Engineer: The target is a type 1 fimbrial protein from an unclassified Pseudomonas, possibly just one domain of it. Its sequence is: MRAIPCEKVEANGRVLTVSLRLDPIGPVIDATNGVLSLTPGAGTATGVGLQVLHLSGGPWMLSQNQLLNTVLGPGTTSLNIPMSARYLQTASTITPGTANAVATYTIIYQ

The starting binder is an antibody Fv with a heavy chain, HC, and a light chain, LC: VH: DVQLQQSGAELVRPGASVKLSCKASGYNFLYHVVHWVKQTPVHGLEWIGAILPGLDQEAYSQKFKGKATKTADKSSSTAYMELRSLTSEDSAVYYCTIQDPDTGTQAYWGQGTLVTVSS VL: DIVMTQSPKSMSMSVGERVTLSCKASENVNNYISWYQQKPEQSPKLLIYGASNRHTGVPDRFTGSGSATDFTLTLSSVQAEDLADYYCGQNHGEPITFGAGTKLELK

Folding the sequences together gives this model.
């Protein structure tokens, strides 16, 4: 994930901290473990969620500001936010189908 | 059998750079996150960062940003870490490890590379 | 950064005794905690992941427990080959952080 622009970072030569918040569009399966519900519809798989993870393997907690392990200094022109995802069984029985999930994101500069 | 073979010990002068290697076998190099960990008697185990070779995605501990640069060579299944502007505080054993994609933990460790910085 | 605090710093035990090692996180890490064993001049080896799951090949005498901020590693009956340093580490947040370790020695 790459965020642009960064040109407002240079006020007084200070570095800025960055936080990211992922907000699920619909009901969340498990916000503290980063588990999104699949987009509902006919033919959508059941019993499965999509877990969003930091590259380091920990969960991307949803619906709260997550301080990024980076700062923005003078001259920074882009922000790269590495993520991964996996499917997670959330019920005793899975039915096959489409398995899409969507979240909105908000980037907070300080 | 997952195996991580790290490069041999390094004796280097302050101000120099060193590039450590970690050759992987027994798993799909492109799909597993490789981590680097520093160990000293004073600070114990310190996470330096990680790289996903297949996507050239990386994470850093802020403490090591600017000190350590991670790369990967897909054709040789080898991860690299370059340490620059070496000081005595960089003297340590450096490990590469493989993250288990199911658990997110450091399941497999290389044998470590001793770096000694002395004048 | 999430601080991981291990206690005790060291302990001396006799073979066959029950040992409990403590690891406390400065923030809730849910169950994103692992335990590692490191023998002299060796690399760390994963013992426990997800707070309570044994890694493949780890003897049943090793048991991990706890959640949120308080975690323990229990050896039900210490063996001579268990002499090592034991580290906990969390990967709930970045950066990944480790405890300072507990040294296990025989009397």
């Amino acid at each position: 994930m790459r965020a642009i622009p960064c040109e407002k970072v240079e006020a007084n030569g200070r570095v800025l901290t960055v936080s990211l918040r992922l907000d699920p569009i619909g009901p969340v399966i498990d916000a503290t473990n980063g588990v999104l519900s699949l987009t509902p519809g006919a033919g959508t798989a059941t019993g499965v969620g999509l877990q969003v993870l930091h590259l380091s393997g920990g969960p991307w907690m949803l619906s709260q500001n997550q301080l990024l392990n980076t700062v923005l200094g003078p001259g920074t022109t882009s922000l790269n936010i590495p993520m991964s995802a996996r499917y997670l069984q959330t019920a005793s029985t899975i039915t096959p189908g489409t398995a899409n999930a969507v979240a909105t994101y908000t980037i907070i500069y300080q | 059998d997952v195996q991580l073979q790290q490069s041999g010990a390094e004796l280097v002068r302050p101000g120099a750079s060193v590039k450590l290697s970690c050759k992987a076998s027994g798993y799909n190099f492109l799909y597993h996150v490789v981590h680097w960990v520093k160990q000293t008697p004073v600070h114990g185990l310190e996470w330096i960062g990680a790289i996903l070779p297949g996507l050239d995605q990386e994470a850093y501990s802020q403490k090591f940003k600017g000190k350590a640069t991670k790369t990967a060579d897909k054709s040789s299944s080898t991860a690299y870490m370059e340490l620059r502007s070496l000081t005595s505080e960089d003297s340590a054993v450096y490990y590469c490890t493989i993250q288990d994609p199911d658990t997110g933990t450091q399941a497999y460790w290389g044998q470590g590379t001793l770096v000694t910085v002395s004048s | 950064d999430i601080v991981m605090t291990q206690s005790p710093k060291s302990m001396s035990m006799s073979v066959g005794e029950r040992v409990t090692l403590s690891c406390k996180a400065s923030e809730n890490v849910n169950n994103y905690i692992s335990w590692y064993q490191q023998k002299p001049e060796q690399s760390p080896k994963l013992l426990i992941y997800g707070a309570s799951n044994r890694h493949t090949g780890v003897p049943d005498r090793f048991t991990g427990s706890g959640s949120a901020t308080d975690f323990t590693l229990t050896l039900s009956s210490v063996q001579a080959e268990d002499l090592a340093d034991y580290y906990c580490g969390q990967n709930h947040g970045e950066p990944i952080t480790f405890g300072a370790g507990t040294k296990l020695e025989l009397k």

Where does it sit?

Analyst: Mainly over the target's Leu55 to Met61 stretch, with Asn33, Asn69, Pro82 and Arg86 around it. Numbering runs sequentially along each chain rather than following an antibody scheme. Every structure and every effect on binding here is computed, not measured. Each mutant is compared with the template, meaning the best design so far.

Engineer: LC Pro95, in CDR-L3, only grazes the target's Asn69. Could serine in its place cost the binder some grip?

Analyst: No, the predicted grip tightens, and this becomes the template. Ser95 hydrogen-bonds to Asn69, which proline's side chain cannot do. HC Gln99 and the LC Asn91 backbone gain bonds to the target's Ser56, and HC Gln57 gains one to its Met1. LC Glu94 loses contacts with Ser56, and HC Tyr60 its bond to Asn69. Removing the rigid ring may let the loop resettle.

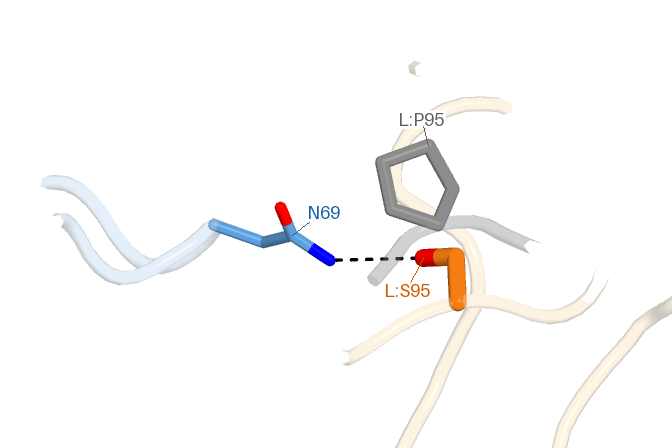
Serine in place of LC Pro95 beside Asn69, with the old side chain gray, the new one orange and target residues blue. Only one of the repeated predictions is pictured each time, with dashes for its possible hydrogen bonds; some don't hold up in repeat predictions, and the text doesn't count them.

Engineer: HC Ala59, in CDR-H2, rests against the target's Leu55. Would a mutant with glycine there bind better or worse?

Analyst: Worse, by the prediction, so alanine stays. Gly59 only brushes Leu55 and Pro82. The methyl group probably supplies useful hydrophobic contact, and glycine may also loosen the backbone.

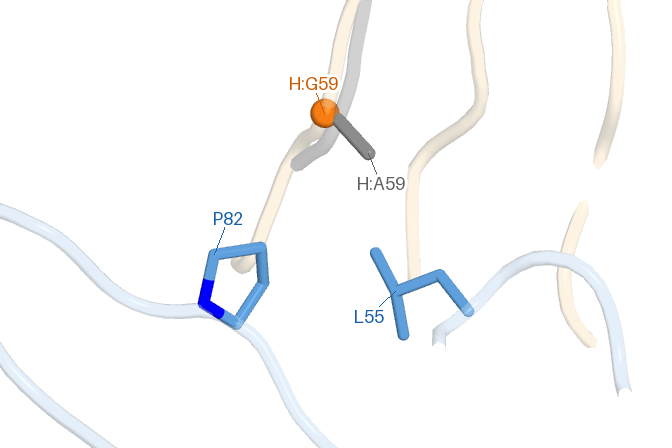
Glycine in place of HC Ala59, with the target's Leu55 and Pro82.

Engineer: HC Glu58 has little contact with the target's Leu55 and Pro82. How would you classify isoleucine in its place: enhancing, neutral or detrimental?

Analyst: Neutral for predicted affinity, and the template keeps glutamate. Ile58 is just as marginal to both residues. A hydrophobic side chain presumably earns little unless it reaches the surface.

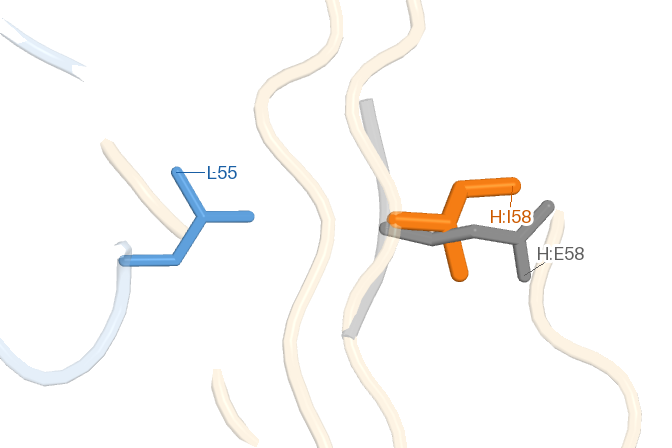
Isoleucine in place of HC Glu58, with the target's Leu55.

Engineer: LC Ile96, in CDR-L3, lies against the target's Ser56. Could phenylalanine there weaken the hold?

Analyst: Yes, the predicted hold weakens drastically, and the change is dropped. The mutant has no reliable placement on the target, so there are no new contacts to read. Several binder residues converge on Ser56, and an aromatic ring may not fit among them.

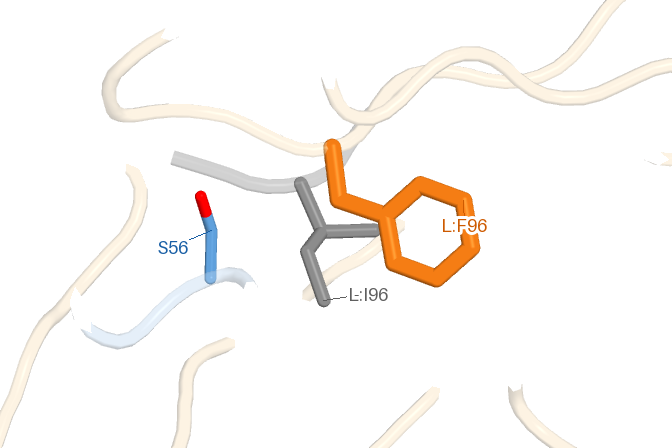
Phenylalanine in place of LC Ile96, with the target's Ser56.

Engineer: Take isoleucine in place of LC Asn91 with lysine in place of LC Ile96. Both original residues touch the target's Ser56, and Asn91 hydrogen-bonds to it and to the Gly58 backbone. Better or worse than the template?

Analyst: Far worse in the prediction, with no dependable complex, so neither is kept. Isoleucine cannot form side-chain hydrogen bonds, and lysine may put a charge in a cramped spot. Either could be responsible.

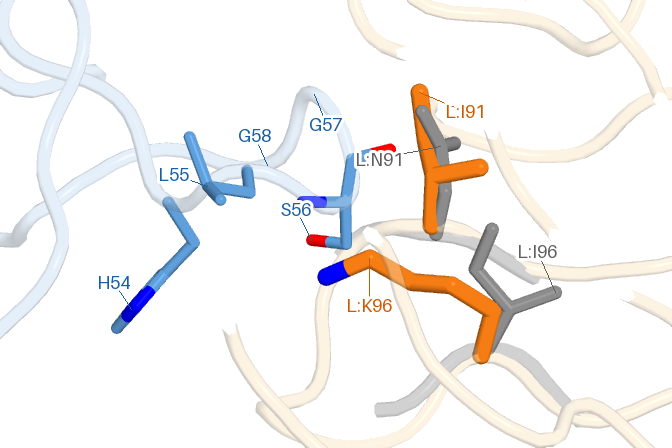
Isoleucine in place of LC Asn91 and lysine in place of LC Ile96, laid onto the template's pose beside the target's His54 to Gly58.

Engineer: LC Tyr32, in CDR-L1, hydrogen-bonds to the target's Asn33 and Gln51 and covers Gly58 and Pro59. The LC Gly93 backbone bonds to Ser56. How do you classify phenylalanine in place of Tyr32 plus asparagine in place of Gly93?

Analyst: Strongly detrimental, as computed, and the template stands. No trustworthy binding arrangement emerges. Phenylalanine lacks the hydroxyl, while asparagine could crowd or reshape a turn that suits glycine, but the pair doesn't separate those explanations.

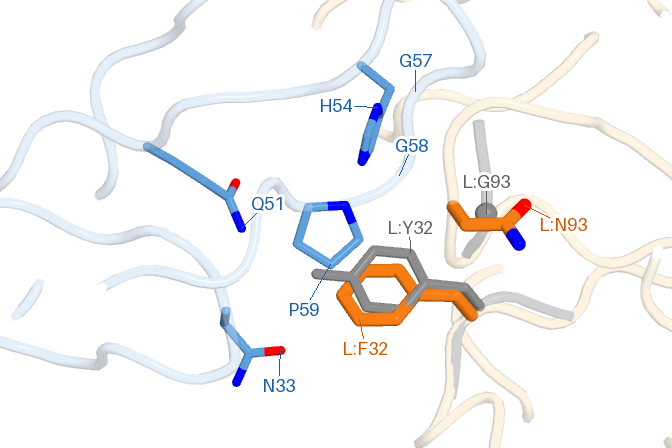
Phenylalanine in place of LC Tyr32 and asparagine in place of LC Gly93, with target residues including Asn33, Gln51, Gly58 and Pro59.

Engineer: LC His92 leans on the target's Pro59 and Met61. Could phenylalanine in its place loosen the grip?

Analyst: No, the modelled grip tightens, and Phe92 joins the template. It meets the same residues. Proline and methionine offer a nonpolar surface, which likely suits a hydrocarbon ring better than histidine's polar one.

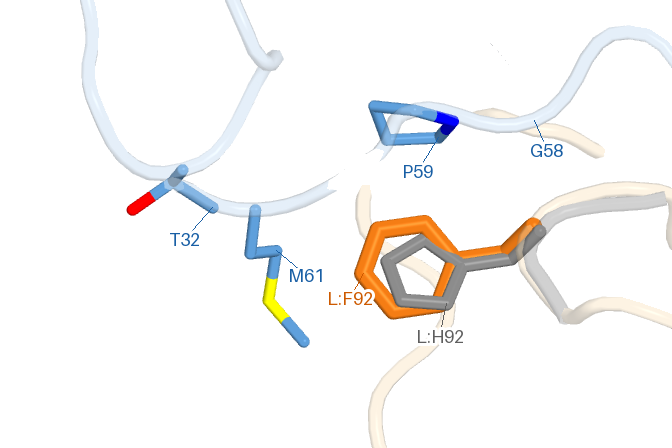
Phenylalanine in place of LC His92, with the target's Thr32, Gly58, Pro59 and Met61.

Engineer: LC Asn91 bonds to the target's backbone at Ser56 and Gly58. If I'm considering glutamine there, should I expect better or worse binding?

Analyst: Predicted binding drops, so asparagine stays. Gln91 keeps those bonds, and the LC Glu94 backbone gains one to Ser56. But LC Tyr32 loses contact with Gly58, HC Leu52 with Leu55, and HC Gln57 its packing against Met1. The longer side chain may preserve its own bonds by nudging its neighbours out of place.

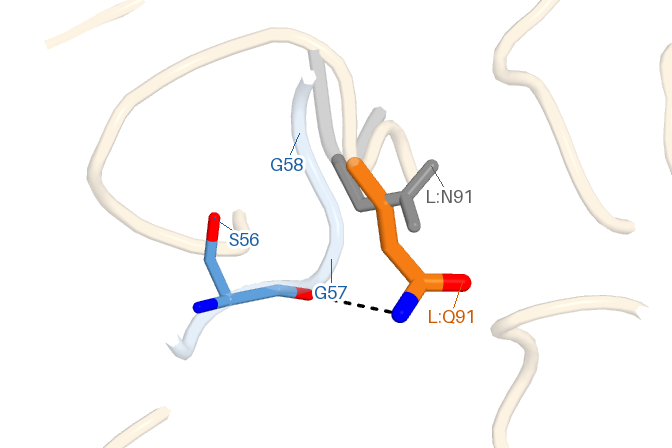
Glutamine in place of LC Asn91, with the target's Ser56, Gly57 and Gly58.

Engineer: HC Leu52 sits against the target's Leu55, and LC Ser95 bonds to Asn69. Is isoleucine in place of Leu52 with aspartate in place of Ser95 enhancing, neutral or detrimental?

Analyst: Neutral in the prediction, and neither is carried forward. Ile52 still meets Leu55 and Asp95 still bonds to Asn69, though HC Gln57 no longer rests on Met1. Each replacement seems to do its predecessor's job, although opposing effects could be cancelling.

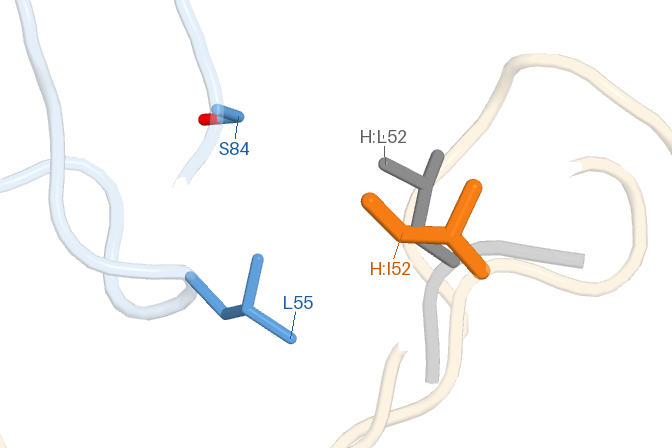
Isoleucine in place of HC Leu52, with the target's Leu55 and Ser84.

Engineer: HC Val33, in CDR-H1, contacts the target's Leu55, and LC Phe92 covers Pro59 and Met61. Could leucine in place of Val33 with proline in place of Phe92 cost some grip?

Analyst: Yes, a great deal of the predicted grip, and both are set aside. The complex cannot be modelled with confidence. Proline removes the aromatic face and could distort CDR-L3, while leucine adds bulk near Leu55. This mutant alone cannot apportion the loss.

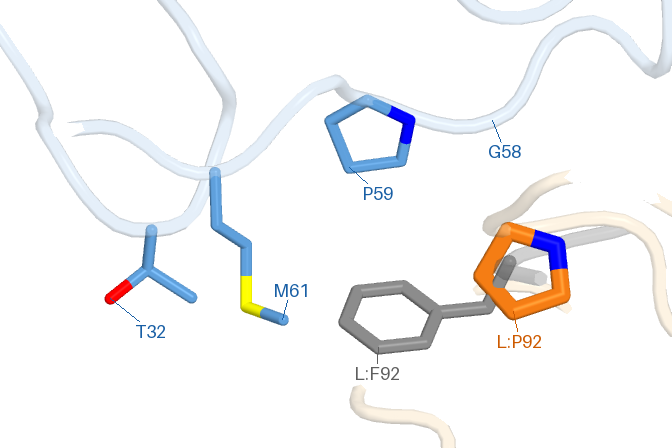
Proline in place of LC Phe92, laid onto the template's pose beside the target's Thr32, Gly58, Pro59 and Met61.

Engineer: HC Gly104, in CDR-H3, skims the target's Ser56 and Gly57, and LC Asn30 skims Thr32 and Asn33. With leucine in place of Gly104 and arginine in place of Asn30, is binding better or worse?

Analyst: Better; predicted binding improves, and both enter the template. Leu104 nestles against Leu53, Gly57 and Arg86. Arg30 lies along Thr32 and hydrogen-bonds to its backbone and to Asn33, while LC Tyr32 loses its Asn33 bond. CDR-H2 contacts also shift: HC Leu52 moves from Leu55 to Ser84, Gln57 from Pro82 to Leu55, and Ala59 adds Pro82. Both longer side chains plausibly reach underused surface, so neither takes sole credit.

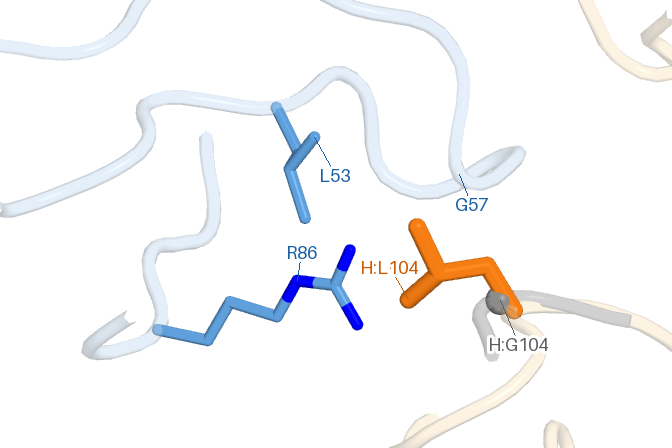
Leucine in place of HC Gly104, with the target's Leu53, Gly57 and Arg86.

Engineer: LC Tyr32 still covers the target's Gly58 and Pro59, and LC Asn91 bonds to Ser56 and Gly58. How would you class arginine in place of Tyr32 with lysine in place of Asn91?

Analyst: Severely detrimental to predicted affinity, so the template is unchanged. There is no credible docked structure. Long, positively charged side chains probably fit poorly against this uncharged, glycine-rich loop, though their separate effects are unknown.

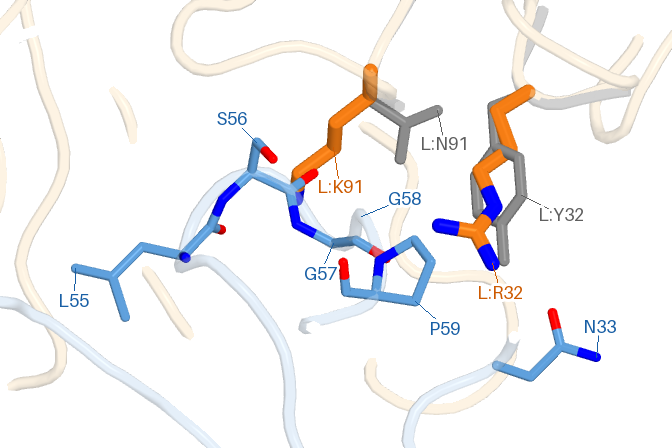
Arginine in place of LC Tyr32 and lysine in place of LC Asn91, laid onto the template's pose beside the target's Asn33 and Leu55 to Pro59.

Engineer: In this template HC Val33 only grazes the target's Leu55. Could leucine there, on its own, loosen the hold?

Analyst: Yes, the computed hold loosens, and valine remains. Leu33 does press against Leu55, but HC Ala50 loses contact with that residue, HC Leu52 with Ser84, and HC Gln57 its bond to Met1. The added bulk seems to gain its contact at CDR-H2's expense.

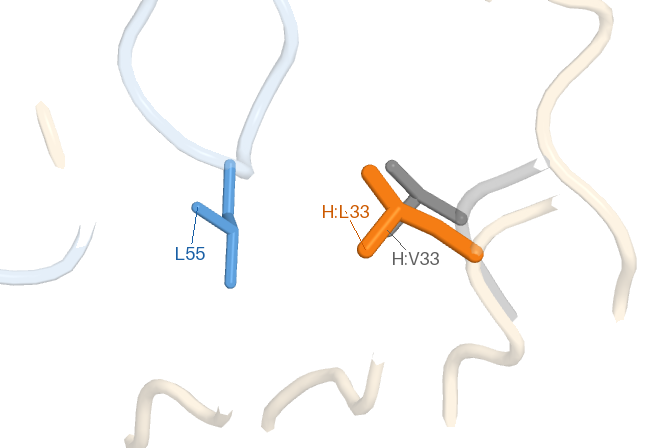
Leucine in place of HC Val33, with the target's Leu55.

Engineer: HC Leu104 touches the target's Leu53, Gly57 and Arg86. LC Glu94 lies against His54 and Asn69, bonding to the latter's backbone. Would glycine in place of Leu104 with phenylalanine in place of Glu94 bind better or worse?

Analyst: Worse, as modelled, and neither is adopted. Gly104 just brushes Ser56 and Gly57. Phe94 meets Asn69 and Pro82 without the hydrogen bond. HC Tyr60 and Lys65 gain bonds to Asn69, but LC Ser95 loses its own, and HC Ala59 leaves Leu55. Lost packing at 104 and rearrangement around Asn69 could both contribute.

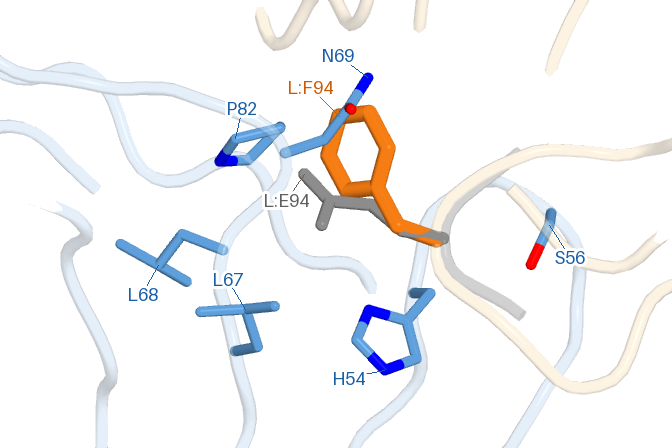
Phenylalanine in place of LC Glu94, with target residues including His54, Asn69 and Pro82.

Engineer: HC Leu104 has those same contacts, and LC Ile96 rests on the target's Ser56. Is glutamate in place of Leu104 with serine in place of Ile96 enhancing, neutral or detrimental?

Analyst: Detrimental by the prediction, so the template stays. Glu104 forms a salt bridge with Arg86 but gives up leucine's packing, and Ser96 hardly reaches Ser56. HC Gln99 loses its bonds to the Leu55 and Ser56 backbone, and HC Asp102 its bond to Arg86. The charge pair apparently cannot offset the combined losses.

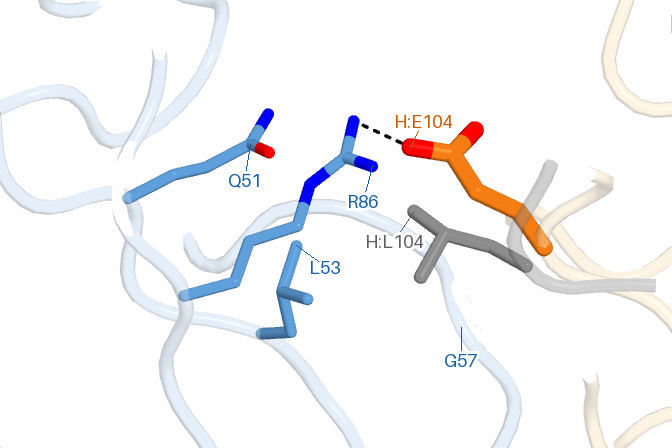
Glutamate in place of HC Leu104, with the target's Gln51, Leu53, Gly57 and Arg86.

Engineer: Which design comes out best overall?

Analyst: The one carrying HC Leu104 with LC Arg30, Phe92 and Ser95. It is predicted to bind far better than the start, with a confidently modelled interface. Its sequence is: VH: DVQLQQSGAELVRPGASVKLSCKASGYNFLYHVVHWVKQTPVHGLEWIGAILPGLDQEAYSQKFKGKATKTADKSSSTAYMELRSLTSEDSAVYYCTIQDPDTLTQAYWGQGTLVTVSS VL: DIVMTQSPKSMSMSVGERVTLSCKASENVRNYISWYQQKPEQSPKLLIYGASNRHTGVPDRFTGSGSATDFTLTLSSVQAEDLADYYCGQNFGESITFGAGTKLELK

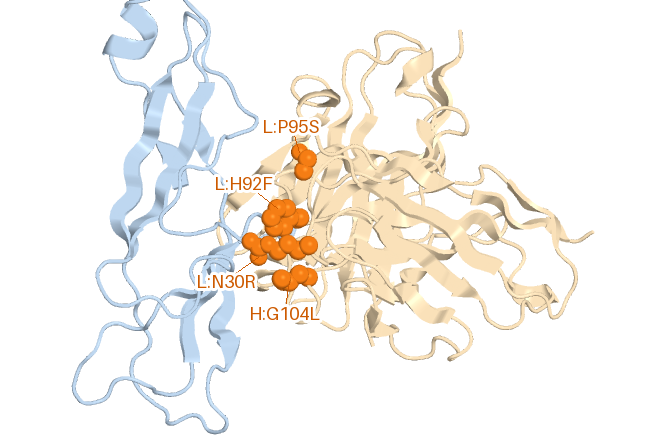
The whole final complex, with the target pale blue, the binder pale orange and side chains that differ from the start as orange spheres.

Engineer: So what does this target want from a binder?

Analyst: The predictions favor a close fit around its Leu55 to Pro59 stretch. LC Asn91, the LC Gly93 backbone and HC Gln99 supply hydrogen bonds there, and LC Ile96 fits against Ser56. Pro59 is best served by aromatic rings, tyrosine at LC 32 and phenylalanine at LC 92. Near Leu55, small hydrophobic side chains do best: valine at HC 33 and alanine at HC 59.

Farther out, they favor a small hydrogen-bonding residue at LC 95 for Asn69. They also favor, as a pair, leucine at HC 104 against Leu53 and Arg86 and arginine at LC 30 reaching Thr32 and Asn33.

They argue against extra bulk at LC 91, LC 96 or HC 33, and against removing the methyl at HC 59. On the weaker evidence of paired changes, avoid positive charges against the central loop, proline at LC 92, and altering LC Tyr32 and Gly93 together.